The target is a bacterial protein containing a domain like the N-terminal domain of the DNA mismatch repair protein MutS. Its site spans strands, loops and part of a helix, mixing hydrophobic and polar side chains.

Target sequence: MIAKKLINRYKELKQQVPDCILVMQVGIFMQVMNDDAHTIAELTGLQLQMGGDVNQPVVVGGFPHSGLNKYVGLLVREGHSVAVALQDEQKERHIREIIRVEIQKL

Starting nanobody, numbered sequentially along its chain: QVQLQESGGGLVQAGGSLRLSCAASGGTFRIYVMAWFRQAPGKAREFAAGIDVGDGAPDYEDSVKGRFTISRDNAKNTMYLQMNSLKPEDTAVYYCAAATNASTWGPDDESIYDYWGKGTQVTVSS

Predicted complex (target, then binder):
Amino acid sequence: MIAKKLINRYKELKQQVPDCILVMQVGIFMQVMNDDAHTIAELTGLQLQMGGDVNQPVVVGGFPHSGLNKYVGLLVREGHSVAVALQDEQKERHIREIIRVEIQKL
Amino acid sequence: QVQLQESGGGLVQAGGSLRLSCAASGGTFRIYVMAWFRQAPGKAREFAAGIDVGDGAPDYEDSVKGRFTISRDNAKNTMYLQMNSLKPEDTAVYYCAAATNASTWGPDDESIYDYWGKGTQVTVSS
Repeated sequence: MIAKKLINRYKELKQQVPDCILVMQVGIFMQVMNDDAHTIAELTGLQLQMGGDVNQPVVVGGFPHSGLNKYVGLLVREGHSVAVALQDEQKERHIREIIRVEIQKL
Repeated sequence: QVQLQESGGGLVQAGGSLRLSCAASGGTFRIYVMAWFRQAPGKAREFAAGIDVGDGAPDYEDSVKGRFTISRDNAKNTMYLQMNSLKPEDTAVYYCAAATNASTWGPDDESIYDYWGKGTQVTVSS
């Protein structure tokens, strides 16, 4: 399963920012998973893919890294806080930016 | 429809250089990523290098990193692969590919590449 490391890291990082849409860099792409993937697909029409284990399926969506400002802007305008995880030279991924939106609080 | 045309393949001695080109034509405004894949005889096709069309950011497979340079001329809709320090192991058919969908498990996930060229042969003799 090529995606298992990425799925596990996404879940790990998401625990740090449970109130944010997490976008995670994989090479020249940005990934979103599960509920975050459904949220961005509803707003943008992104096509989604299914993966993961048969017993624990994962939905993935994505966009090119150059589209990051566009997609973050769309999410923020719709009231979603966003966390951005970037990869280093060793392809280890860490949250590098969090954009919080306070007006969606009720 | 997007059409992709590779050129620049050929025979070269080990240690030599080649430059591949991939010209894209047709409805290219929705291409997010272009990439080079290669297929050696009797092996599966594998990712070699990719480029984000929007900002030119490259990505490389580890075995070519430092020897190959991917680039793009936005005005010409043409992608290049500069291949230096070629080895016999680089012998393969090189394919240009374009992705209009970025919901991927990584750069080597072929399912996002909607358009493919016919390939160009690169042969590196020892």

All structures and binding outcomes here are computed predictions, with no experiment behind them.

At the start, the binder's CDR1 meets target Ile28, Phe29 and Pro64, while CDR2 sits at His65 and Ser66. CDR3 covers target Phe29 and the nearby strands. Each variant is made from the running best, initially this starting design.

## Variant 1: CDR2 and position 101

D55E, D59T and N101Y together rank far lower than the start. Binder Asp55 originally rests on target Ser66, while the other two positions only graze the target. The variant has no reliable pose, so contacts cannot explain the drop.

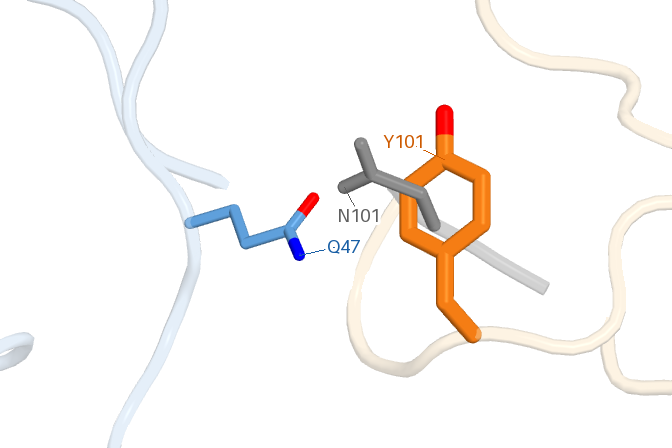
N101Y beside target Gln47, with the variant laid onto the earlier pose, the old side chain gray, the new one orange and the target blue. Throughout, dashed lines are the polar contacts of just the one model drawn; the text follows the consensus of the predictions, so the two can differ.

## Variant 2: CDR2 and position 112

With I51L, D59H and I112F, the design is far inferior by the score. Binder Ile112 starts against target Phe29, and binder Ile51 and Asp59 lie loosely by target Ile28. The model cannot place this variant reliably, leaving the cause open.

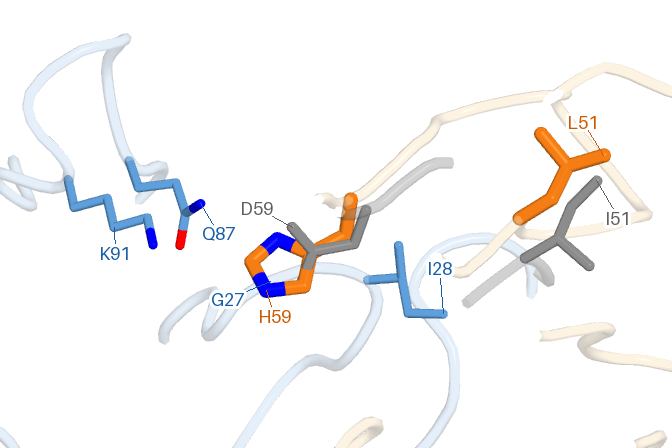
D59H and I51L with target Gly27, Ile28 and Lys91.

## Variant 3: positions 57, 102 and 105

A57L, A102S and W105Y are predicted to stabilize the complex and are carried forward. Where alanine hardly reached, binder Leu57 packs against target Ile28 and His65. Binder Tyr105 keeps tryptophan's contact with target Val60, trades the others for Ile2 and Gln49, and hydrogen-bonds to Gln49 and, through its own backbone, Gln31.

Binder Asp55 gains hydrogen bonds to target His65 and Ser66, though binder Ser102 loses alanine's packing and Ser103 loses hydrogen bonds. Better filling and polar pairing may outweigh these losses, but no replacement can be credited alone.

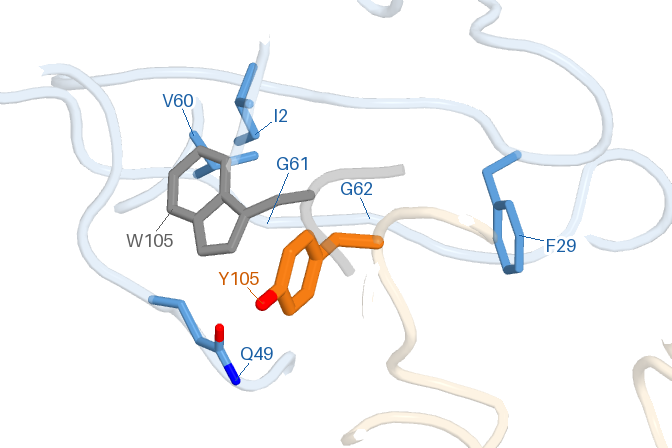
W105Y among target Ile2, Phe29, Gln49 and Val60, with the old binder laid onto the new pose.

## Variant 4: along CDR3

A99L, N101R and T104A rank higher and give the next running best. Binder Leu99 reaches target Phe29, adding hydrophobic contact that may explain the gain. Binder Arg101 retains a hydrogen bond to target Gln47. Binder Ala104 gives up threonine's packing on target Phe29 but keeps the backbone pairing with Gly62 and Phe63.

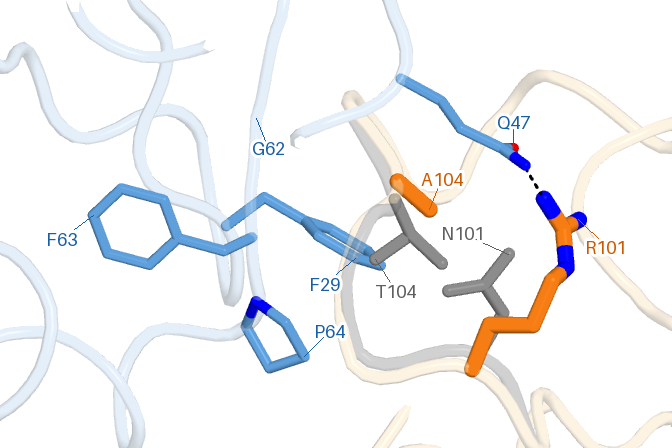
T104A and N101R with target Phe29, Gln47, Gly62 and Phe63.

## Variant 5: two prolines

The variant with P58T and P107A is superior by the score, and both replacements are kept. Binder Ala107 touches target Ile28 as well as Phe29, while binder position 58 stays peripheral. Binder Ser103 regains its bond to the target Gln47 backbone and binder Ala104 meets target Phe29, although binder Tyr60 loses a bond to target Lys91. Removing proline's constraints may let the loops settle.

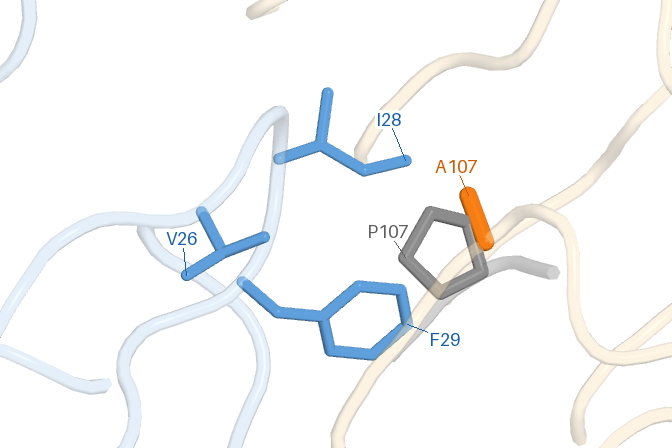
P107A beside target Val26, Ile28 and Phe29.

## Variant 6: positions 50 and 105

G50P and Y105F leave the ranking about level and are not kept. Binder Pro50 adds packing on target Ile28. Binder Phe105 touches more of the strands but loses the hydrogen bonds to target Gln31 and Gln49, so gains and losses may cancel.

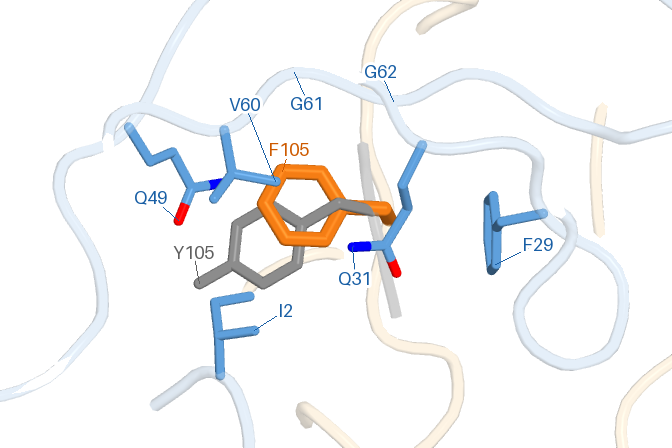
Y105F among target Ile2, Phe29, Gln31, Gln49 and Val60.

## Variant 7: positions 50 and 57

G50L with L57I ranks far lower. Binder Gly50 and Leu57 both lie by target Ile28 in the running best. Added bulk or altered branching could crowd that spot, but there is no dependable pose to confirm it.

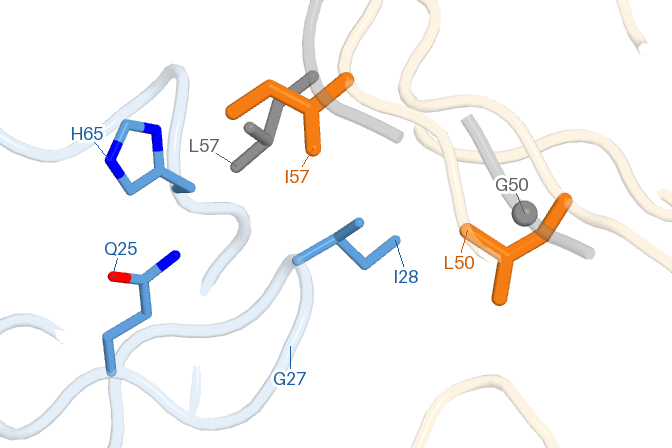
L57I and G50L with target Gly27, Ile28 and His65.

## Variant 8: charge in CDR2

D52G, D55L and L57R are predicted to destabilize the complex greatly, and no trustworthy pose emerges. Both binder aspartates normally hydrogen-bond to target His65 and Ser66, including their backbone. Carboxylates suit exposed backbone amides at the start of a helix, so their removal is a plausible cause.

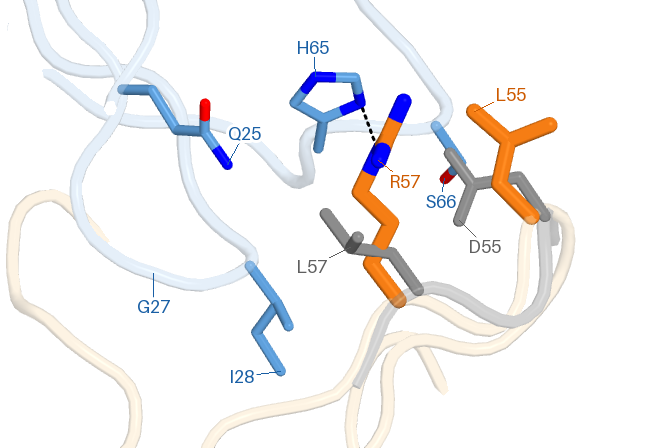
L57R and D55L with target Ile28, His65 and Ser66.

## Variant 9: two aspartates

Combining D55S and D59P gives a far inferior design by the score, with uncertain placement. In the running best, binder Asp59 rests on target Gly27 and forms a salt bridge with Lys91. Proline cannot supply that charge, and serine at binder position 55 may be too short to reach the helix.

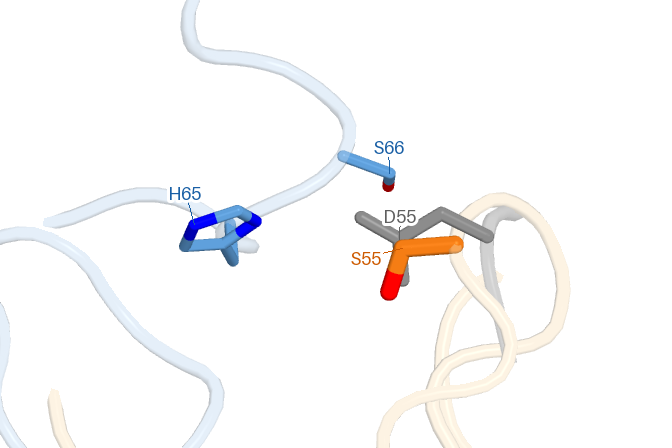
D55S beside target His65 and Ser66.

## Variant 10: positions 57, 103 and 105

L57T, S103I and Y105S rank much lower. Binder Thr57 preserves leucine's contacts and adds a hydrogen bond to target His65, which suggests the trouble lies in CDR3. There, Ile103 loses the bond to target Gln47, and the binder's small Ser105 only skims the surface that tyrosine covered.

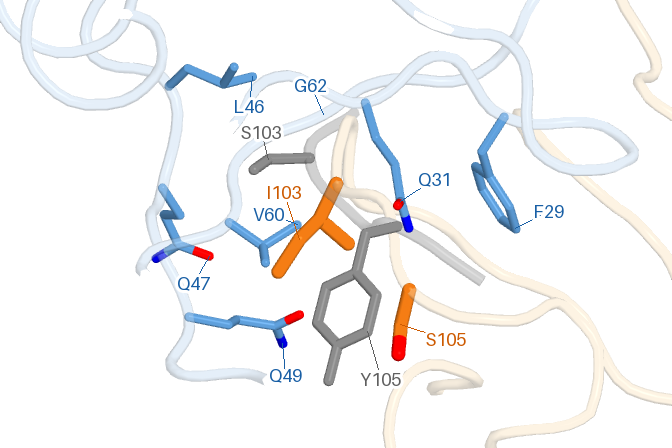
Y105S and S103I with target Phe29, Gln31, Gln47 and Gln49.

## Variant 11: three longer side chains

For D52E, S103R and A104M, the prediction is a strongly destabilized complex. Binder Glu52 still bonds to target Ser66, but no longer to the His65 backbone. Binder Arg103 loses the bond to target Gln47, and binder Met104 loses target Phe29 packing and Phe63 backbone pairing. These close approaches to the target backbone seem to favor short side chains.

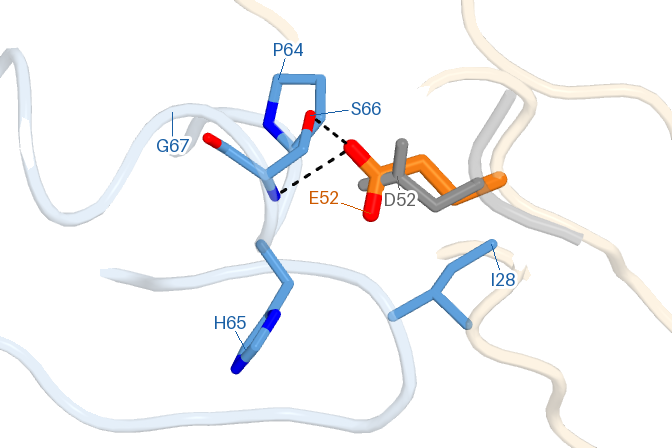
D52E beside target Pro64, His65 and Ser66.

## Variant 12: positions 59, 103 and 105

D59Y, S103D and Y105D are far inferior by the score. The binder adopts a different pose, with its Tyr59 on target Phe29, Gly62 and Phe63 and its new aspartates scarcely in contact. Losing the salt bridge while putting charge on a packing surface may disfavor the earlier arrangement.

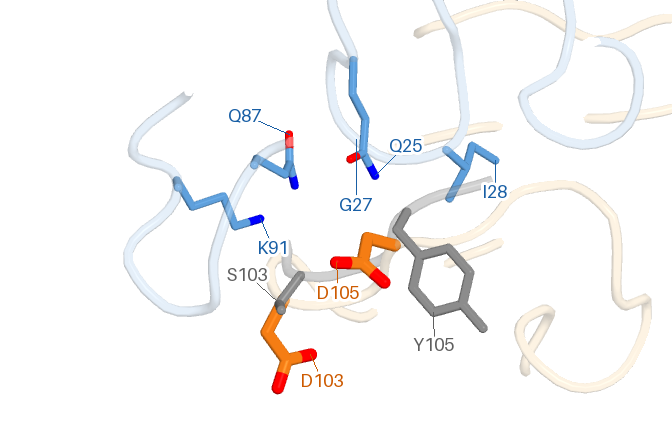
Y105D and S103D with target Gln25, Gly27, Ile28 and Lys91, the old binder laid onto the new pose.

## Variant 13: three aromatic rings

With D55Y, L57H and G106F, the design ranks far lower. Binder Tyr55 lies against the helix without aspartate's hydrogen bonds. Binder His57 bonds to target Gln25 and His65 but leaves Ile28, and binder Phe106 finds little contact. The new polar bonds apparently do not cover the losses.

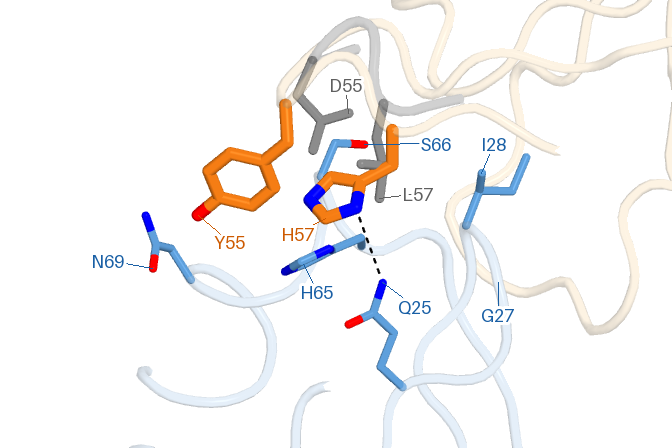
L57H and D55Y with target Gln25, Ile28, His65 and Ser66.

## Variant 14: positions 100 and 106

T100V and G106S are roughly neutral by the score, so the running best stands. Binder position 100 has no steady target contact before or after, and position 106 only brushes the surface around target Phe29, which probably explains the tolerance.

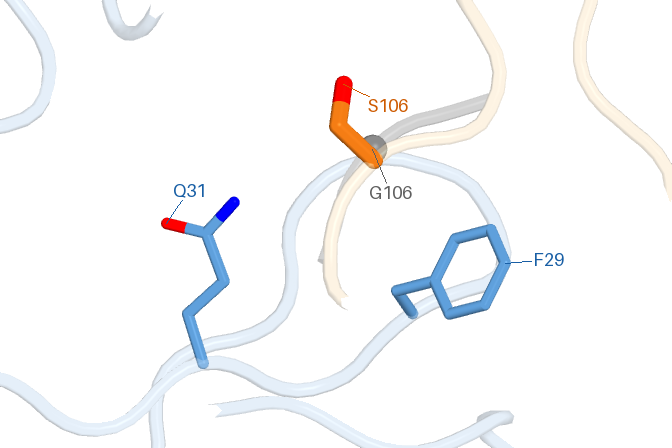
G106S near target Phe29 and Gln31.

## Variant 15: positions 52, 57 and 106

D52E, L57V and G106S rank lower. Binder Glu52 and Val57 retain their predecessors' partners, and Ser106 remains marginal. Binder Val33 loses target Pro64, which the glutamate now touches, but the contacts do not clearly explain the decline.

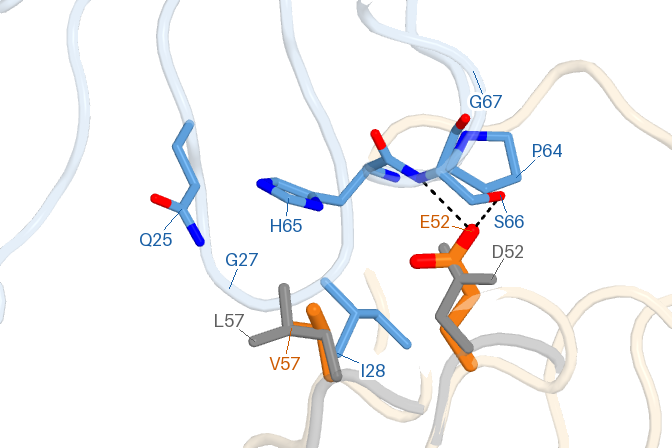
D52E and L57V with target Ile28, Pro64, His65 and Ser66.

## Variant 16: positions 59 and 103

D59L and S103A are predicted to destabilize the complex severely. Binder Leu59 stays on target Gly27 without the Lys91 salt bridge. Binder Ala103 touches target Leu46 but lacks a hydroxyl for the Gln47 backbone. At least one of these polar links probably matters a great deal.

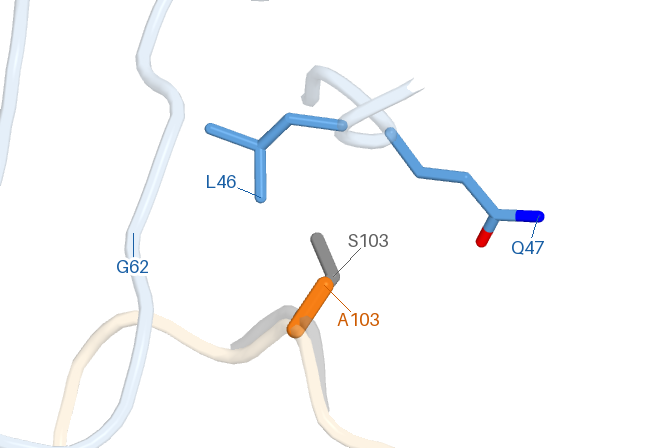
S103A beside target Leu46, Gln47 and Gly62.

## Variant 17: positions 103 and 105

The pair S103Y and Y105F is inferior by the score. Binder Tyr103 bonds to target Gln47 but no longer to its backbone, and binder Phe105 loses the hydrogen bond to target Gln49. Since Y105F is tolerated alongside G50P, suspicion falls more on position 103.

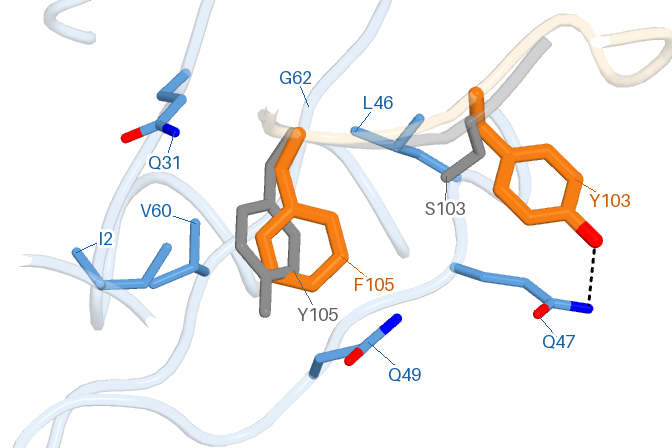
Y105F and S103Y with target Ile2, Gln47, Gln49 and Val60.

## The overall best and what the target wants

Variant 5 is the overall best, ranking far higher than the start with a confidently predicted interface. It carries A57L, P58T, A99L, N101R, A102S, T104A, W105Y and P107A.

Final sequence: QVQLQESGGGLVQAGGSLRLSCAASGGTFRIYVMAWFRQAPGKAREFAAGIDVGDGLTDYEDSVKGRFTISRDNAKNTMYLQMNSLKPEDTAVYYCAALTRSSAYGADDESIYDYWGKGTQVTVSS

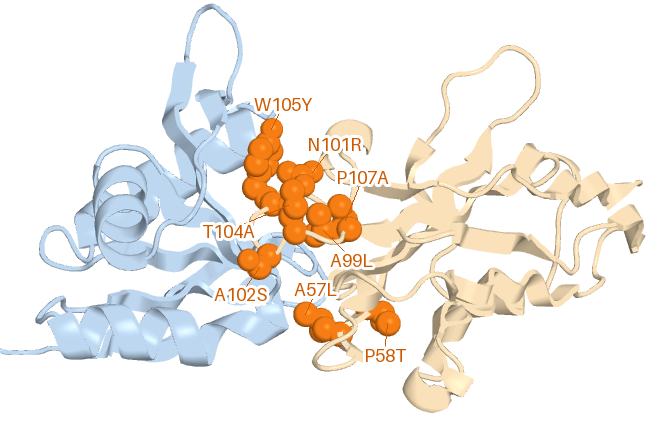
The final complex, with the target pale blue, the binder pale orange and side chains that differ from the start as orange spheres.

The predictions favor a hydrophobic cover over target Ile28 and Phe29, supplied by binder Val33, Leu57, Leu99, Ala104, Ala107 and Ile112. Around it they favor short polar side chains: binder Asp52 and Asp55 at target His65 and Ser66, binder Asp59 opposite target Lys91, and binder Ser103 at the target Gln47 backbone. Binder position 104 does best small, its backbone paired with target Gly62 and Phe63. Binder position 105 suits tyrosine, or perhaps phenylalanine, against target Ile2 and Gln49.

Because the replacements come in groups, these preferences are inferences. The predictions argue against removing the CDR2 aspartates, lengthening binder position 52, adding bulk at 103 or 104, and exchanging the ring at 105 for a small polar or acidic side chain.